# Side-chain substitutions in a minibinder against a DUF4291 protein

The target was a bacterial DUF4291 domain-containing protein.

Target sequence: MKGLIMKKEEERNIYAVFDDKTIRVYQAYNNEIADEALKLGRFGSKFSLTRMTWIKPSFLWMMYRSGWASKQGQERILAIDLKREGFDEIVRNSVLSSFREVSDLSKEEWKEKLENSEVRCQWDPDRDIYGNPIGRRAIQLGIKGETVKKYVNEWIVNITDITEEVIEMREKIENGSFLDSDLPIEEKYV

Starting minibinder sequence: SDEGLTPEERSRKKFKMRIELTKIASKTGDLGLTNILFALIMKVLFDDPSPSLLRFDNYDDFSDF

The two are predicted to dock like this:
Amino acid sequence: MKGLIMKKEEERNIYAVFDDKTIRVYQAYNNEIADEALKLGRFGSKFSLTRMTWIKPSFLWMMYRSGWASKQGQERILAIDLKREGFDEIVRNSVLSSFREVSDLSKEEWKEKLENSEVRCQWDPDRDIYGNPIGRRAIQLGIKGETVKKYVNEWIVNITDITEEVIEMREKIENGSFLDSDLPIEEKYV
Amino acid sequence: SDEGLTPEERSRKKFKMRIELTKIASKTGDLGLTNILFALIMKVLFDDPSPSLLRFDNYDDFSDF
């Protein structure tokens, strides 16, 4: 009956790869954007500062959304290590993208916050390696405006191309040789 | 038939299908009716309320459908 309700409260934790200085998030882009970013060590002119862009701490959620690097326009998977203070500011300023999940504001208050915010968040069911939903949720954070300029110019510490590893993992899943140890170790972000 | 498959074999078959659908949808672009059909397939087979197959970049990695 109500097992799904019990799991929702635990589902709102952020799980990630992090240490005392940085937290890892993922983004998937085309070759043009990724090649420039890797060459410069930061996003350059191919990256849009005028559109909202999304970051995801959950590896498997990023894999589900990008089709494990099989999706045109998202064929390059980047692991981006962010300063923790930057990631925490993004989370602190975020507004839920759907009023259905809002519990502490009127619809009018929520609309005003959303319109005045540069950061949106959404919680979706996280996925296992096969794409099946699991009992926790993954956060994704949409950033724009001055916040995305800080992201690009101040908060990114490192950009790593993990595309070849992702493709190898995809092949292992398809042929049945994938091991749980192939996944990054994600812990509750505190 | 799927009746002779283990749960893991079913999951791998579903995974392979999702990868192939993603490649096909990416190549054909955003066709109106095709988008609706793919969204329905993703909802039914993968419990995915979002049309993730239809996104081509990370900018509008949608929050609404």

All structures and binding effects described here were predicted by computation, and none was measured experimentally.

## The first helix and the C-terminal segment

In round 1, the binder received tyrosine in place of Lys16, arginine in place of Phe62 and valine in place of Asp64, which together seemed to leave predicted affinity intact. Tyr16 lay against target Glu174 as the lysine had. Position 62 had no lasting partner either way, and position 64 lost only a glancing touch on target Ser97. The binder shifted, forming salt bridges to target Asp124 and Arg65 while giving up contacts with target Tyr64 and Lys71. The starting design remained the current lead.

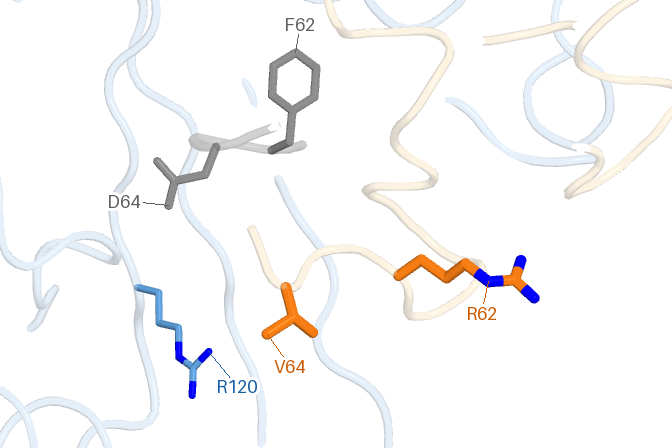
Valine in place of Asp64 and arginine in place of Phe62, with target Arg120 and the old binder laid onto the new pose; old side chains are gray, new ones orange and target residues blue. Throughout, dashed lines are the polar contacts of just the one model drawn; only those that persist from model to model count as bonds in the text.

With lysine in place of Arg18 in round 2, the binder was predicted to rank alongside the current lead. The arginine, on the first helix, had rested on target Tyr64 and hydrogen-bonded to it, whereas the lysine only brushed target Tyr130 and Gly131. Those arginine contacts apparently contributed little on balance. The lysine was not kept.

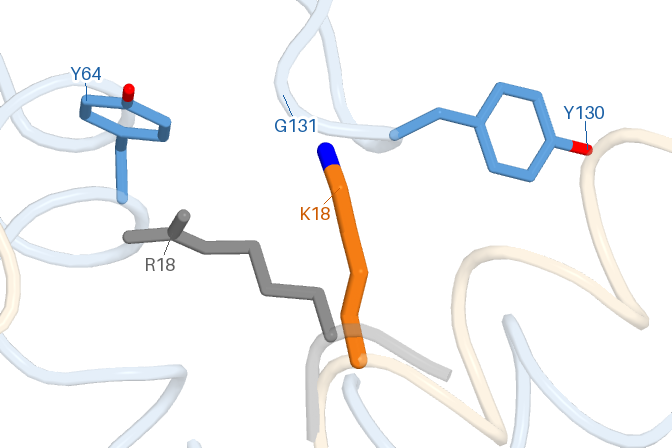
Lysine in place of Arg18, with target Tyr64, Tyr130 and Gly131.

The round 3 variant, with tryptophan in place of Asn58, was seemingly no different as a binder when modelled with the target. The loop asparagine had touched target Tyr29 and hydrogen-bonded to the backbone of target Trp54. The tryptophan found no stable partner, the pose moved, and binder Asp57 lost its salt bridge to target Arg51. The contacts did not explain why these losses cost so little. Asn58 stayed.

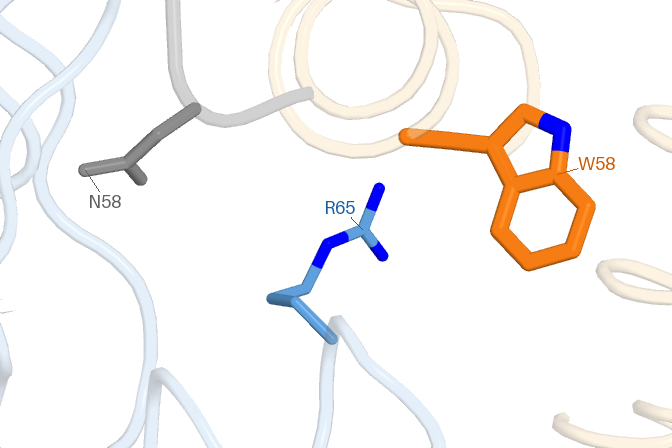
Tryptophan in place of Asn58, with target Arg65 and the old binder superposed on the new pose.

Taken on its own in round 4, glutamine in place of Ile19 appeared neutral for predicted binding. The isoleucine, on the first helix, had nestled against target Gly67, Trp68 and Arg170. In a shifted pose, the glutamine instead hydrogen-bonded to the target's Gly67 backbone and to Ser70. Polar contacts may have compensated for lost packing, and the current lead was unchanged.

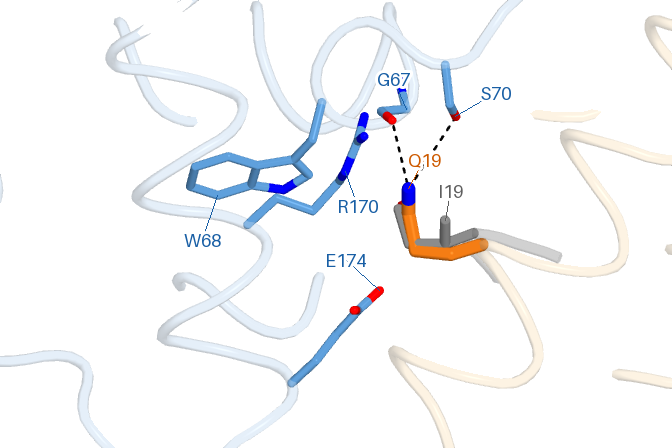
Glutamine in place of Ile19, with target Gly67, Trp68, Ser70, Arg170 and Glu174.

## Around target Tyr64 and Trp68

Applied to the current lead in round 5, glutamine in place of Met42 favored binding in the prediction. The methionine, on the second helix, had only grazed target Tyr64, while the glutamine settled against it. An amide on a long side chain plausibly suited this aromatic yet polar surface. The binder also repositioned: its Glu8 packed against target Tyr130, its Leu31 met target Gln72, and its Ser26 bonded to the backbone of target Ser70. Other contacts lapsed, including the packing of binder Arg18 on target Tyr64, so the gain may have reflected the whole rearrangement. This variant became the current lead.

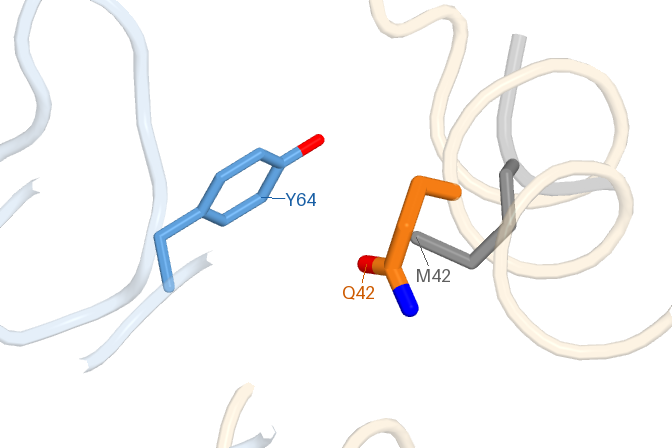
Glutamine in place of Met42, with target Tyr64.

In round 6, valine in place of Phe15 seemed to diminish predicted affinity. From the first helix, the phenyl ring had reached a patch formed by target Trp68, Tyr130, Arg170, Ile173 and Glu174. Valine reached only Tyr130 and Ile173, and nearby binder Ile19 lost its contact with target Trp68. The small, branched side chain probably left much of this patch uncovered. Phe15 was retained.

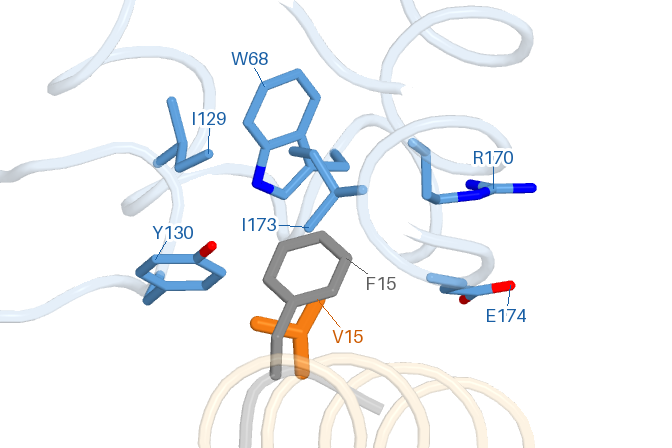
Valine in place of Phe15, with target Trp68, Ile129, Tyr130, Arg170, Ile173 and Glu174.

With valine in place of Gln42 in round 7, the binder was expected to rank below the current lead. The packing on target Tyr64 disappeared and the pose moved again, undoing the contacts that binder Ser26 and Leu31 had gained in round 5. Valine was probably too short to reach. Since the long, nonpolar methionine had also fared worse than glutamine, this position seemed to reward both length and a polar tip. Gln42 stayed.

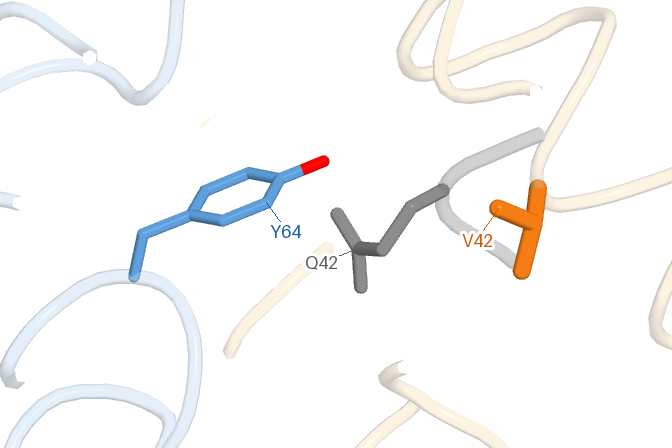
Valine in place of Gln42, with target Tyr64.

## The two ends of the binder

Modelled in the complex, the round 8 variant with aspartate in place of Phe65 seemed to bind no differently. Neither side chain made a persistent target contact from this last position in the chain, which probably explained why exchanging a ring for a charge mattered so little. The substitution was not carried forward.

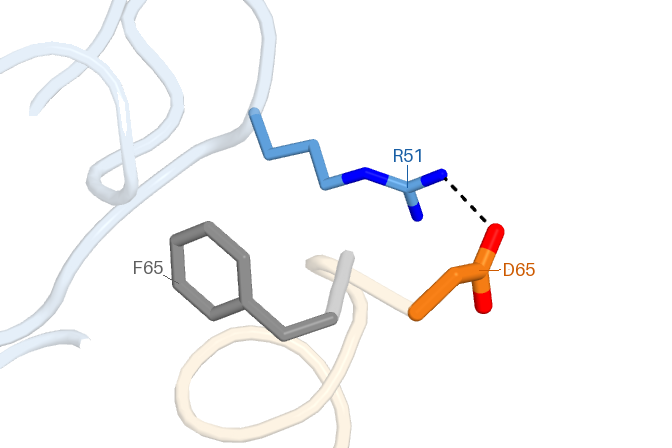
Aspartate in place of Phe65, with target Arg51 and the old binder laid onto the new pose.

By itself, serine in place of Asp60 appeared binding-neutral in the round 9 prediction. On the fourth helix, the aspartate had skimmed target Tyr29, and the serine touched target Met52 just as lightly. Neither seemed to bear any load, and Asp60 remained.

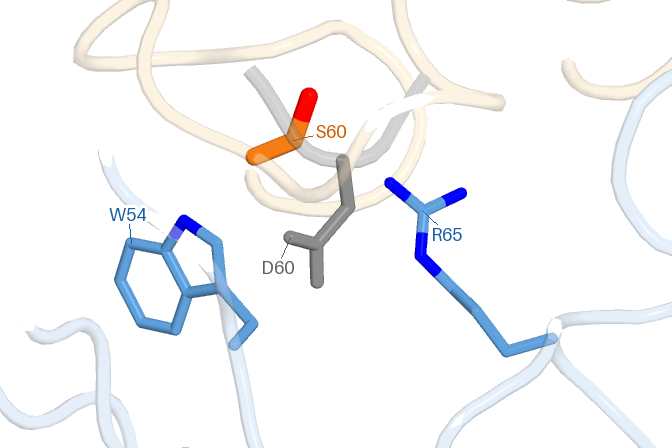
Serine in place of Asp60, with target Trp54 and Arg65 and the old binder superposed on the new pose.

Introduced into the current lead in round 10, glycine in place of Glu8 was neutral for computed binding. It removed a hydrogen bond and packing between the first helix and target Tyr130, and binder Arg12 and Lys16 lost contacts with target Glu174. Meanwhile, binder Tyr59 came to rest on target Tyr29 and Ile33. Either these changes balanced or the glutamate had contributed little. The glycine was not adopted.

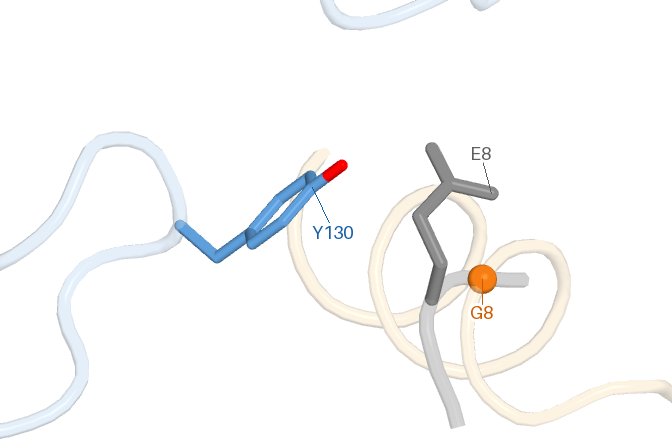
Glycine in place of Glu8, with target Tyr130.

## The target's Gln72 loop and its surroundings

In round 11, asparagine in place of Ser26, serine in place of Asp60 and tyrosine in place of Asp64 seemed to leave predicted affinity unchanged. Asn26, on the first helix, did what the serine had done, hydrogen-bonding to the backbone of target Ser70 and Gln72 and leaning on Gln72. Either small polar side chain apparently suited this loop. Binder positions 60 and 64 had little or no target contact before or after. None of the substitutions was kept.

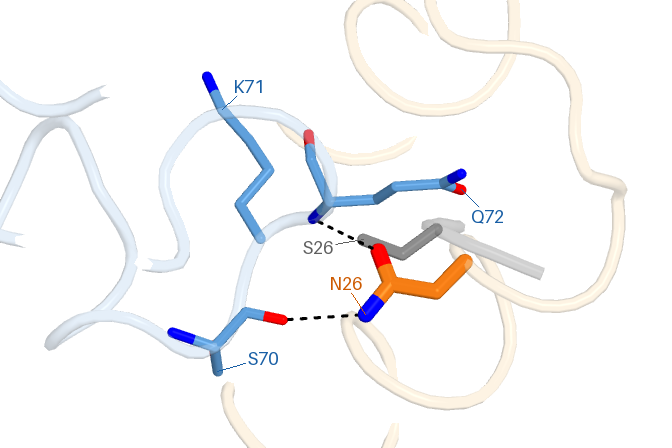
Asparagine in place of Ser26, with target Ser70, Lys71 and Gln72.

With tyrosine in place of Leu31, tryptophan in place of Ser52 and tyrosine in place of Asp61, the round 12 binder was predicted to rank below the current lead. Position 31, on the second helix, traded packing on target Gln72 for a hydrogen bond to its backbone. Ser52, in a loop, had bonded to the target's Asp124, Gln140 and Arg65 backbone, whereas the tryptophan lay against target Tyr64 and bonded to it through its own backbone. Binder Tyr61 gained a contact with target Arg51.

The pose shifted, and binder Thr34 and Asn35 lost their hydrogen bonds to target Gln72 and Lys71, respectively. The added bulk may have disrupted a polar network, although no single substitution could be blamed. The current lead stood.

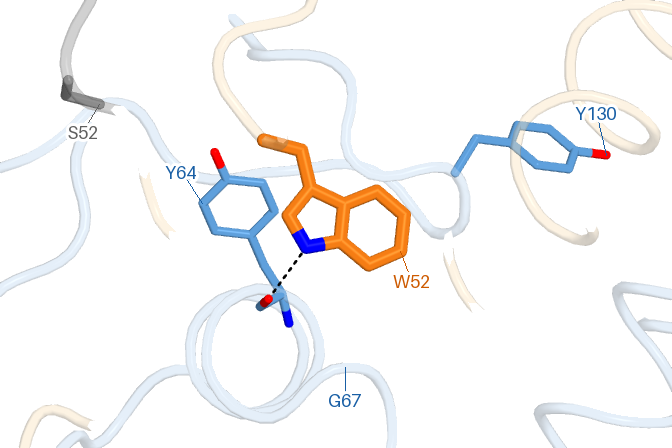
Tryptophan in place of Ser52, with target Tyr64, Gly67 and Tyr130 and the old binder laid onto the new pose.

## The target's Tyr130 loop and Trp54 strand

The round 13 variant carried valine in place of Glu8, alanine in place of Arg18 and isoleucine in place of Asp57, and as modelled it was seemingly a stronger binder. Yet each position lost contacts. Val8 only grazed target Tyr130. Ala18 gave up the arginine's hydrogen bond to the target's Tyr130 backbone and its packing on Gly131. Ile57, on the third helix, lacked the aspartate's salt bridge to target Arg120.

The binder shifted, however, and its Asp64 came to pack on target Trp54. Removing charged side chains may have allowed a better overall fit, but the local contacts did not explain the gain, and the credit could not be divided among the substitutions. All were carried into the new current lead.

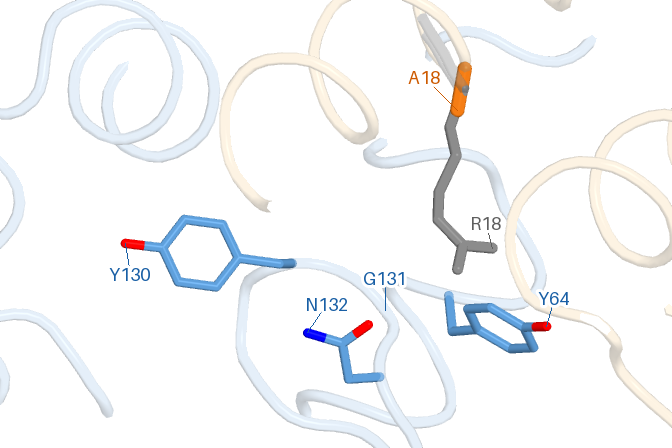
Alanine in place of Arg18, with target Tyr64, Tyr130, Gly131 and Asn132.

Taken together in round 14, methionine in place of Ala18, aspartate in place of Ile57 and tyrosine in place of Asp64 appeared to disfavor predicted binding severely. The variant could not be placed reliably on the target, so its contacts were unknown.

In the current lead, binder Asp64 lay against target Thr53 and Trp54, hydrogen-bonded to the Trp54 backbone, and bonded through its own backbone to target Lys56. A bulky tyrosine might not have fitted there, even though it had been tolerated in round 11, when the position was unengaged. The other substitutions could equally have contributed, and the set was discarded.

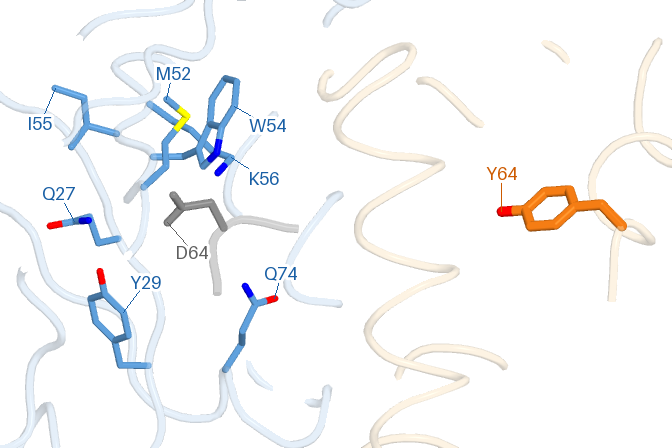
Tyrosine in place of Asp64, with the variant laid onto the earlier design's pose beside target Gln27, Tyr29, Met52, Trp54, Ile55, Lys56 and Gln74.

Applied to the current lead in round 15, serine in place of Asp60 was predicted to be binding-neutral. The aspartate had only brushed target Arg51 and Met52, and the serine made no lasting contact. As before, the position appeared peripheral, and Asp60 stayed.

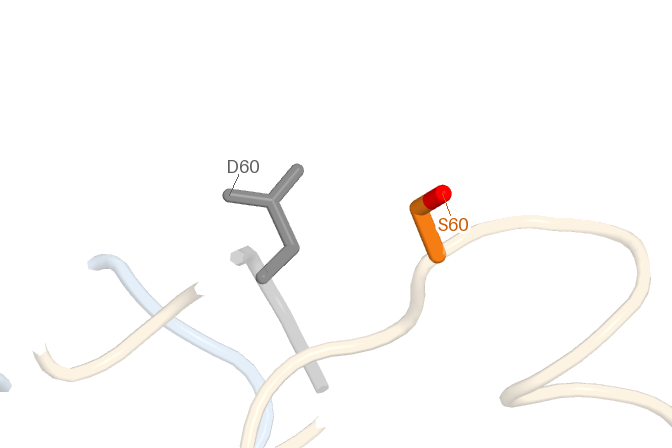
Serine in place of Asp60, with the old binder superposed on the new pose.

## The whole interface

The best design was the one from round 13, with valine in place of Glu8, alanine in place of Arg18, glutamine in place of Met42 and isoleucine in place of Asp57. It ranked far above the starting design in predicted binding, and its interface was modelled with confidence.

Final sequence: SDEGLTPVERSRKKFKMAIELTKIASKTGDLGLTNILFALIQKVLFDDPSPSLLRFINYDDFSDF

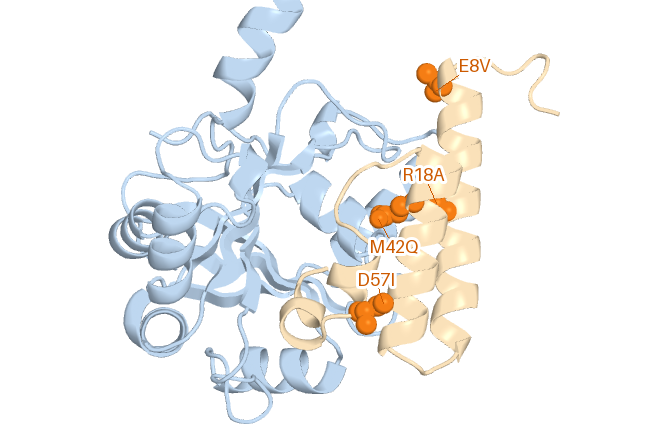
The final complex, with the target in pale blue, the binder in pale orange and the side chains that differ from the start as orange spheres.

The predictions most clearly favored a large aromatic side chain at binder position 15, covering the target patch around Trp68, Tyr130 and Ile173, and a long polar one at position 42. In the final model, Gln42 rested on target Tyr64 and hydrogen-bonded to its backbone and to target Arg65. Valine was disfavored at both positions.

With less certainty, they favored keeping binder Asp64 once it had engaged the target's Trp54 strand. The target's Ser70 to Gln72 loop was met by a small polar residue at binder position 26, packing from Leu31 and hydrogen bonds from Thr34 and Asn35. Binder Phe38, Phe46 and Asp48 also lined the final interface, but were never varied.

Charged side chains at binder positions 8, 18 and 57 appeared dispensable, and changes at the peripheral positions 60, 62 and 65 brought no predicted gain. The combinations the predictions argued against were bulky aromatics at positions 31, 52 and 61 and, most strongly, Met18 with Asp57 and Tyr64 in the binder.